Researcher: The target is SKA complex subunit 1 from Neognathae, possibly a single domain of it, and the binder is a nanobody.

Target: MKGRLTYDQINAVVQEINKAVVGKYKIMYQPLKSMSVPARNLYHRFMEEENKDTRGVFFIVEADIKEFTQLKLDKRFHSILNILRHCQRLREVRSSKLIRYVIC

Starting design: EVQLVESGGGLVQAGGSLRLSCAASGFTSSFFTITWYRQAPGKEREWVAAILNNGGTRYADSVKGRFTISRDNSKNTVYLQMNSLKPEDTAVYYCNVQELLRDLGAKNYWGQGTQVTVSS

Predicted starting complex, target first:
């Protein structure tokens, strides 16, 4: 491991992931008729990512982090993501095509 | 803290109607979903209908066209209008709020449940 993660580094990533969650759900809570074309395209992706296991939960995928933040999805990011999973801040739900991060 | 009080359950004949109410208060976030679930004896809890904070609605296929979820923001009350009721709709109906919190958190709140019994 290249270096030790600081509390501030973890908190900064948490705030950026939260930005992605808020960004996604702001779009999902818009009436479909009022959406711009880019927002509607995102909404359709969000709906395609829904399944039985996502009823009653908030979740994001890596594409949401890329869309709504400037985080680099490097080894440090993935190390922090693993910490958040072990601390039960996120829960991973895997399928053959998609990893969903459920907000706990 | 979110508080939920359900009402409106009862006994009704097949083909009849009932209107359930959920009084919900104490929200700390702009991002929440109010959902009706139901649970028949010996079965798992089933998602029925949801209304987003912005008024968007979702329905399970088994109730689509028969049930309508709505919200009166002035009273902080969500309604489930249940029409064309069938015996298989018999269950305890629960109001749920899922609230997205700051700091990468979410909370679930449940009401006490209200019994709906549909006789044939």
């Amino acid at each position: 491991m290249k270096g030790r993660l600081t509390y501030d580094q973890i908190n900064a990533v948490v705030q950026e992931i939260n930005k992605a969650v808020v960004g996604k759900y702001k779009i999902m809570y818009q009436p479909l008729k009022s959406m711009s074309v880019p927002a509607r395209n995102l909404y359709h992706r969000f709906m395609e990512e829904e399944n039985k296991d996502t009823r009653g939960v908030f979740f994001i995928v890596e594409a949401d982090i890329k869309e709504f933040t400037q985080l680099k999805l490097d080894k440090r990011f993935h190390s922090i993501l693993n910490i958040l999973r072990h601390c039960q801040r996120l829960r991973e739900v895997r399928s053959s095509k998609l990893i969903r991060y459920v907000i706990c | 803290e979110v508080q939920l009080v359900e009402s409106g359950g009862g006994l009704v004949q097949a083909g009849g109607s009932l209107r359930l109410s959920c009084a919900a208060s104490g929200f700390t976030s702009s991002f929440f979903t109010i959902t009706w679930y139901r649970q028949a004896p010996g079965k798992e809890r089933e998602w029925v209908a949801a209304i987003l904070n912005n008024g968007g609605t979702r329905y399970a296929d088994s109730v689509k066209g028969r049930f309508t979820i709505s919200r009166d923001n002035s009273k902080n009350t969500v309604y489930l209008q249940m029409n064309s009721l069938k015996p298989e709709d018999t269950a305890v109906y629960y109001c749920n709020v899922q609230e997205l919190l700051r700091d990468l958190g979410a909370k679930n709140y449940w009401g006490q449940g209200t019994q709906v019994t549909v006789s044939s």

How does the nanobody sit?

Modeller: All structures and outcomes here come from computation, not experiment. Numbering runs sequentially along each chain, not by an antibody scheme.

In CDR1, F31 lies against the target's helical V22, Y25, K26 and Y29. That tyrosine also hydrogen-bonds with binder F32, T33 and N54 and touches L52 and N53. Framework W47 rests on target R55.

In CDR3, Q98 hydrogen-bonds to the target's G56–V57 backbone, L100 covers target V21 and F58, and L104 nestles among target V14, I17, L90 and I103. Binder D103 hydrogen-bonds to target Q15 and R89, and A106 pairs its backbone with target C104.

Researcher: What happens with R58P in CDR2 and R102Y in CDR3?

Modeller: The pair is expected to reduce affinity. Binder R58 only grazes target M28, Y43 and M47, whereas proline leans on target R55. Y102 gains a backbone hydrogen bond to target N18, but binder L52 and N54 lose contact with target Y29. Proline may distort CDR2, though neither substitution is isolated.

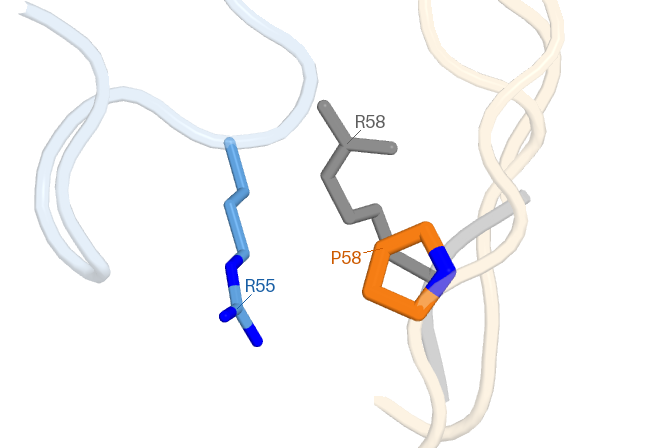
R58P beside target R55, with the old binder overlaid on the new pose, the old side chain gray, the new one orange and target residues blue. These views use one predicted model apiece and draw its polar contacts as dashes; the text goes by what most predictions agree on, which may be fewer bonds.

Researcher: And L100D with L104I, both in CDR3?

Modeller: This variant is predicted to weaken binding severely. Both leucines cover hydrophobic target surface, and the new complex is too uncertain for its contacts to be read. Aspartate beside target V21 and F58 would be costly to bury, but the pair alone cannot assign blame.

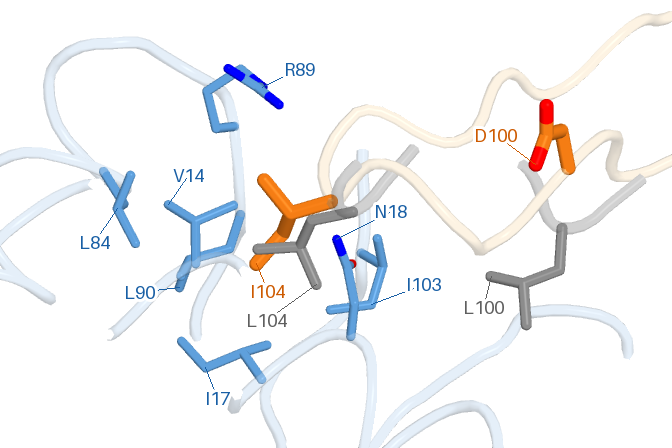
L100D and L104I, with target V14, I17, N18, L84, R89, L90 and I103.

Researcher: What does L104I do alone?

Modeller: It is predicted to be tolerated. Isoleucine keeps target V14, I17 and I103, loses L90, and moves its backbone hydrogen bond from N18 to R89. That points to L100D as the likely trouble in the pair. The starting design remains the best design so far.

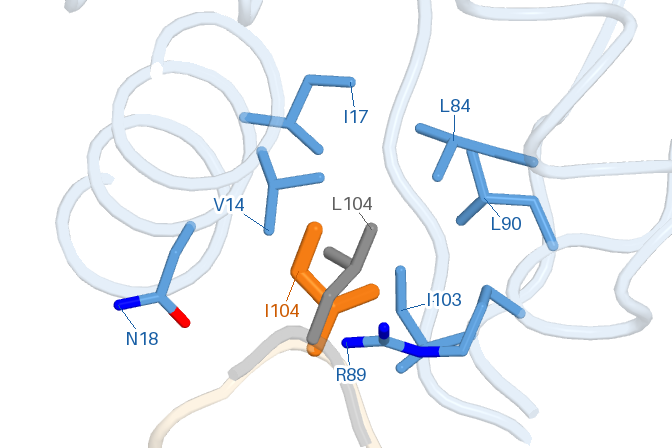
L104I among target V14, I17, N18, L84, R89, L90 and I103.

Researcher: How about A106G, further along CDR3?

Modeller: The modelled interface deteriorates. Alanine touches target I103 and pairs with the C104 backbone, while the glycine variant has no reliable placement. Removing the methyl group probably costs packing and loosens the backbone.

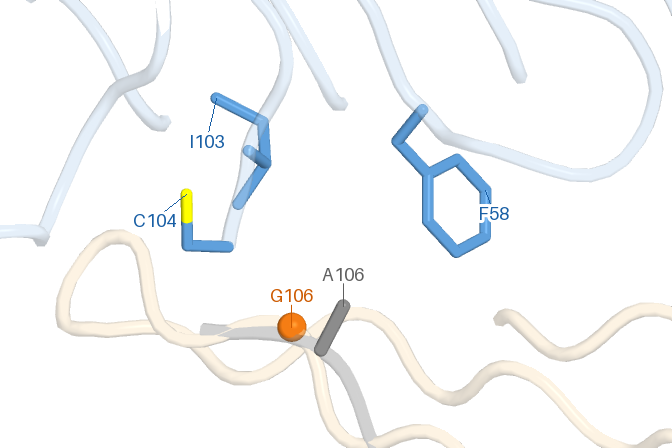
A106G near target F58, I103 and C104.

Researcher: And R102K in the same loop?

Modeller: Affinity is expected to stay about the same. Arginine and lysine both merely brush target N18, so the positive charge is kept at a position with little direct contact.

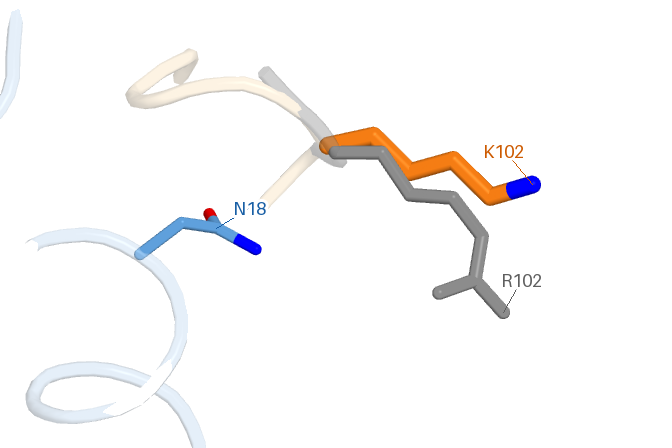
R102K beside target N18.

Researcher: What about L100M?

Modeller: The modelled interface holds steady. Methionine covers target V21 and F58 as leucine does, and also reaches Y25. Another flexible hydrophobic side chain apparently serves here, with no clear benefit from the extra reach.

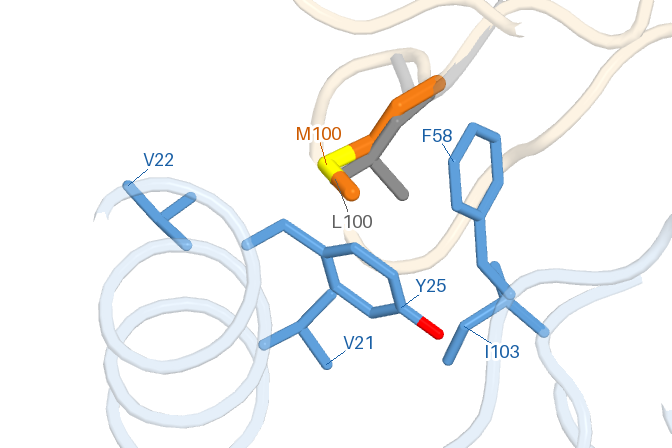
L100M with target V21, V22, Y25, F58 and I103.

Researcher: What does F31M do in CDR1?

Modeller: It too is predicted to be tolerated. Methionine retains target V22, Y25 and Y29 but loses K26, and binder N54 drops its hydrogen bond to Y29. Hydrophobic coverage of this helix seems to matter more than the aromatic ring.

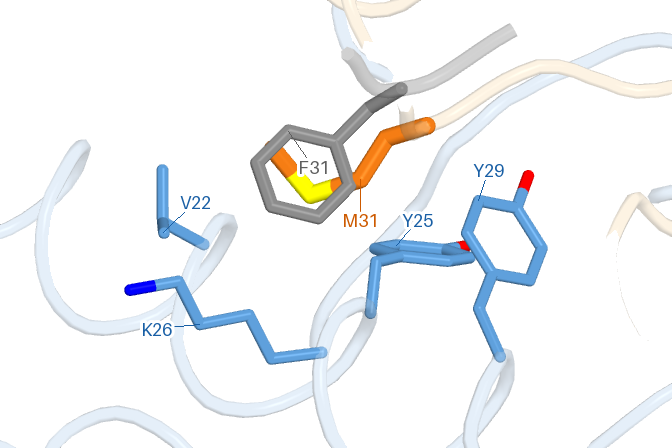
F31M against target V22, Y25, K26 and Y29.

Researcher: And F32G next door?

Modeller: Little change in affinity is expected. F32 hydrogen-bonds to target Y29 through its backbone, while glycine makes no consistent contact. Other bonds reshuffle, with binder Q98 switching from target V57 to F58. The phenyl ring appears dispensable.

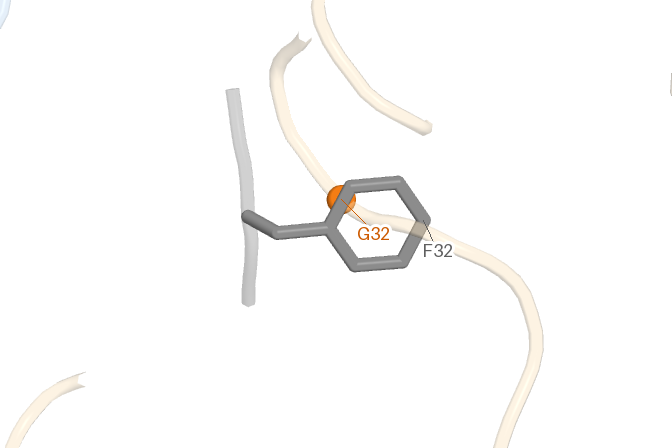
F32G, with the old binder overlaid on the new pose and no target residue near enough to draw.

Researcher: What about L104M in CDR3?

Modeller: Predicted binding is essentially unchanged. Methionine keeps target I17, L90, I103 and the backbone bond to N18, trading V14 for R89. This site seems to accept several hydrophobic shapes. No substitution has yet been carried forward.

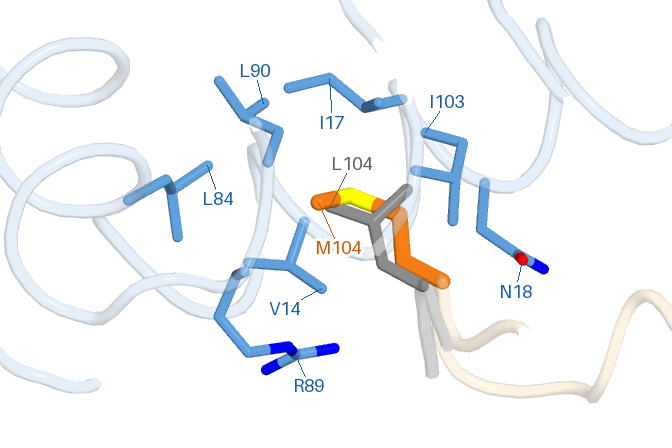
L104M among target V14, I17, N18, L84, R89, L90 and I103.

Researcher: How do S30D and F32Y fare together in CDR1?

Modeller: The modelled interface improves, making this the best design so far. Binder position 30 still only skims target Y29, and Y32 keeps the backbone bond to it, while L104 loses target I103. These contacts do not explain the gain, and neither substitution can be credited alone.

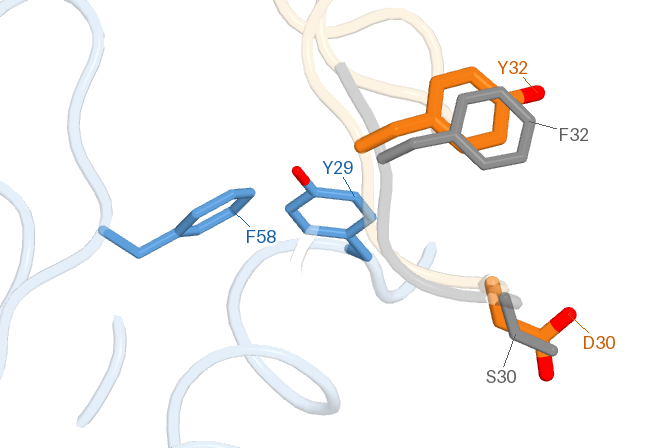
S30D and F32Y near target Y29 and F58.

Researcher: On that background, what does D103T do in CDR3?

Modeller: It is predicted to strengthen binding and is carried forward. Aspartate makes a backbone hydrogen bond to target R89, whereas threonine here only grazes N18. However, neighbouring L104 regains target I103. A neutral residue may let the loop settle better against the hydrophobic patch.

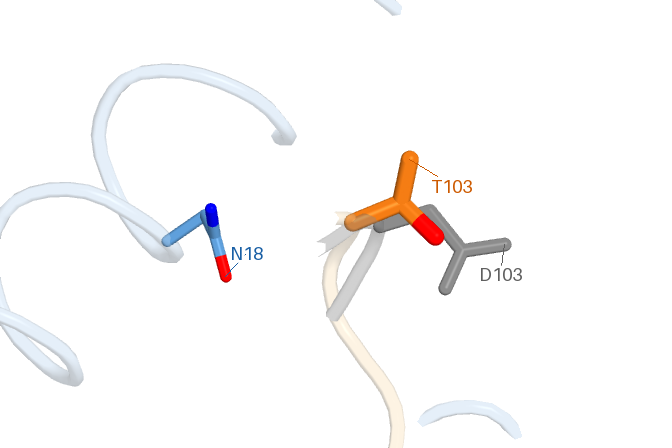
D103T beside target N18.

Researcher: And T33V in CDR1?

Modeller: This is expected to enhance affinity greatly, and it becomes the best design so far. Threonine hydrogen-bonds to target Y29. Valine, similar in shape but with a methyl replacing the hydroxyl, nestles against both Y29 and target F58.

The neighbours rearrange: binder F31 moves from Y29 to F58, A50 meets Y29, and R58 reaches target M28, while Y32 and N53 let go of Y29. A nonpolar contact with these rings evidently suits the site better than the hydrogen bond.

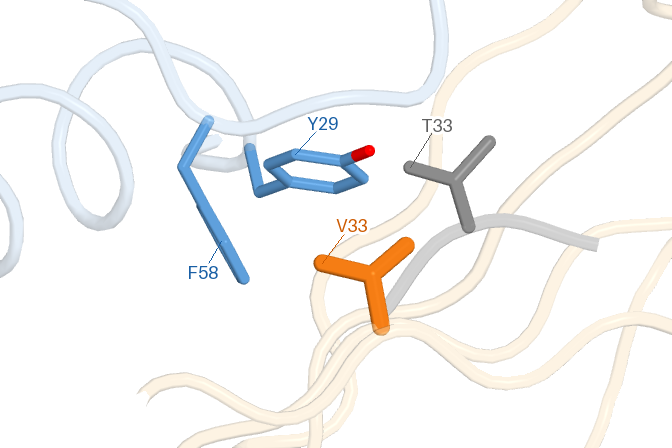
T33V with target Y29 and F58.

Researcher: What happens with A50W in CDR2?

Modeller: It is predicted to be highly damaging. Alanine sits against target Y29. Tryptophan instead contacts target M47 and E50, hydrogen-bonding to the latter, and the nanobody shifts. Binder V33 and R58 both lose Y29, so the bulk probably displaces a close fit that its new contacts cannot replace.

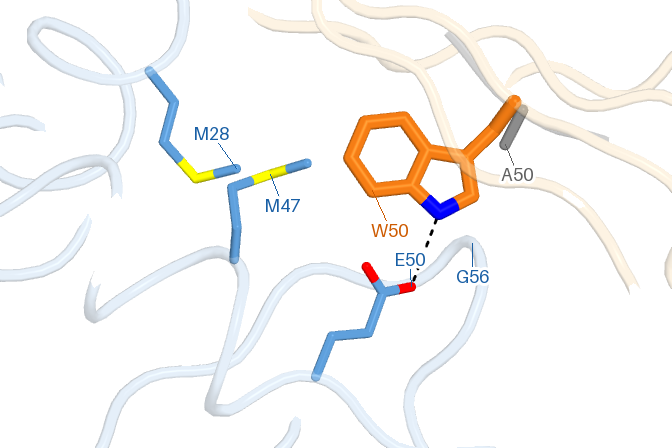
A50W with target M28, M47, E50 and G56, the old binder overlaid on the new pose.

Researcher: And the adjacent I51L?

Modeller: The modelled interface deteriorates sharply. Isoleucine hardly reaches target Y29 and leucine has no consistent contact, so the effect looks indirect. Binder V33 and A50 lose Y29, while F31, Y32 and N53 return to it. Isoleucine may support the CDR2 shape needed for the more favourable arrangement.

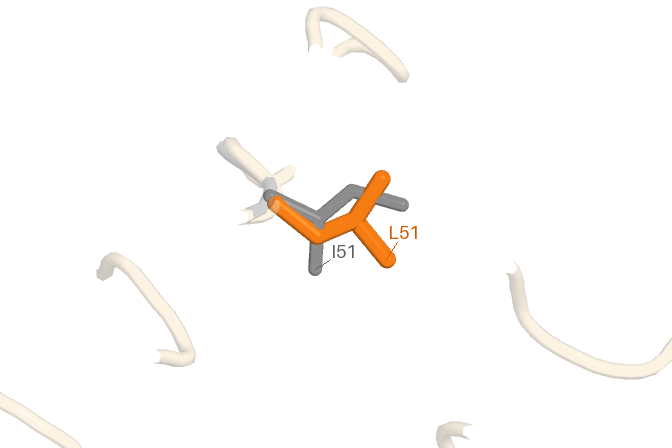
I51L, with the old binder overlaid on the new pose and no target residue within drawing range.

Researcher: What about L100K with G105I in CDR3?

Modeller: Together they are expected to reduce affinity greatly. Lysine still lies along target V21 and F58 and adds a hydrogen bond to N18, but binder L101 loses its backbone bond to N18. Position 105 stays in marginal contact with target I103 and C104, now brushing R89 too. Charge at 100 may be unwelcome, as aspartate suggested, or replacing glycine may strain the loop; the pair cannot separate these.

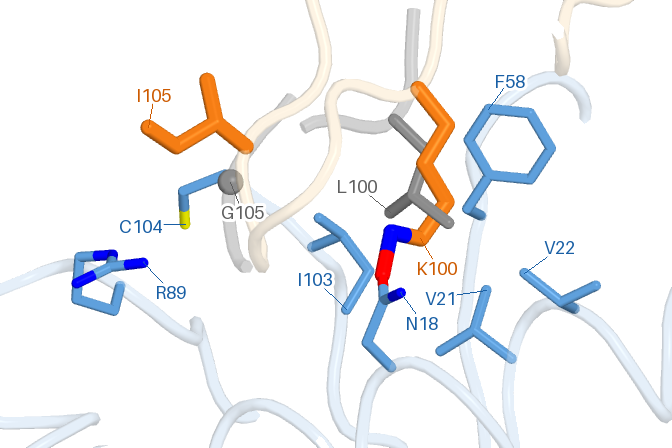
L100K and G105I with target N18, V21, V22, F58, R89, I103 and C104.

Researcher: And L52K in CDR2?

Modeller: Binding is predicted to weaken substantially. Leucine contacts target K26 and Y29, while lysine keeps only Y29. Binder V33 and A50 again lose Y29, and F31 loses target V22. A positive charge near target K26 may be repelled, unsettling the surrounding packing.

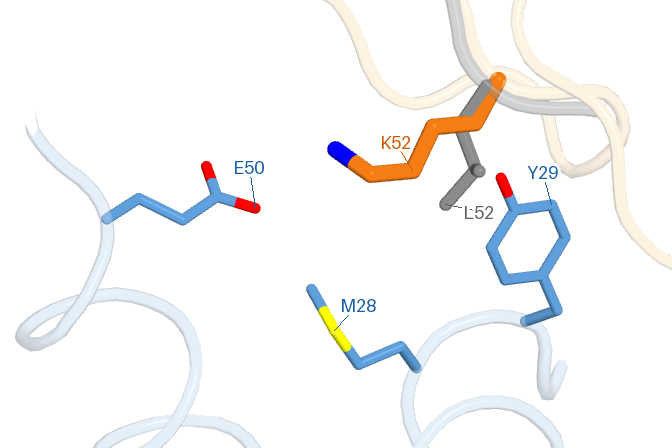
L52K with target M28, Y29 and E50, the old binder overlaid on the new pose.

Researcher: Which design is best overall?

Modeller: The one carrying S30D, F32Y, T33V and D103T. It is expected to bind far more strongly than the start, and its interface is confidently modelled. In this complex, binder R58 forms a salt bridge with target E50, though it also lies near the like-charged R55, and the T103 backbone does bond to target R89.

Final design: EVQLVESGGGLVQAGGSLRLSCAASGFTSDFYVITWYRQAPGKEREWVAAILNNGGTRYADSVKGRFTISRDNSKNTVYLQMNSLKPEDTAVYYCNVQELLRTLGAKNYWGQGTQVTVSS

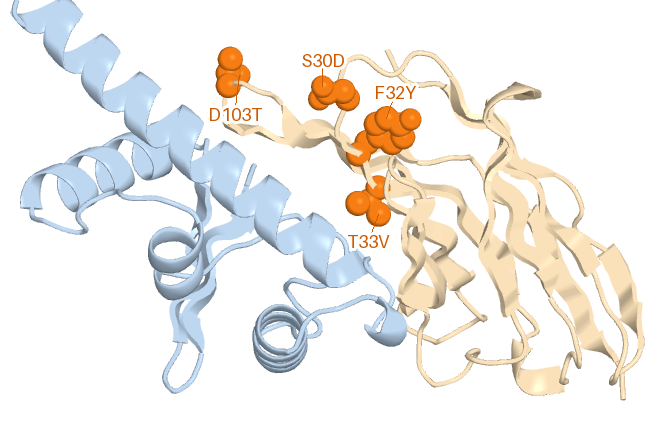
The whole final complex, with the target pale blue, the binder pale orange and side chains that differ from the start as orange spheres.

Researcher: What does this target want from a binder?

Modeller: The predictions favour close, nonpolar packing around target Y29 and F58: valine at binder 33, a small alanine at 50 and leucine at 52, with I51 kept in support. They favour hydrophobic side chains at 31 against the target's V22–K26 stretch, at 100 over V21 and F58, and at 104 by I17 and I103. Methionine is tolerated at each of these in the starting design.

They also favour keeping A106, which pairs with the target's C104 backbone, threonine over aspartate at 103, and D30 with Y32 as a pair. They disfavour bulk at 50, leucine at 51, lysine at 52 and glycine at 106. Charge at 100, proline at 58, tyrosine at 102 and isoleucine at 105 also warrant caution, although that evidence comes only from paired substitutions.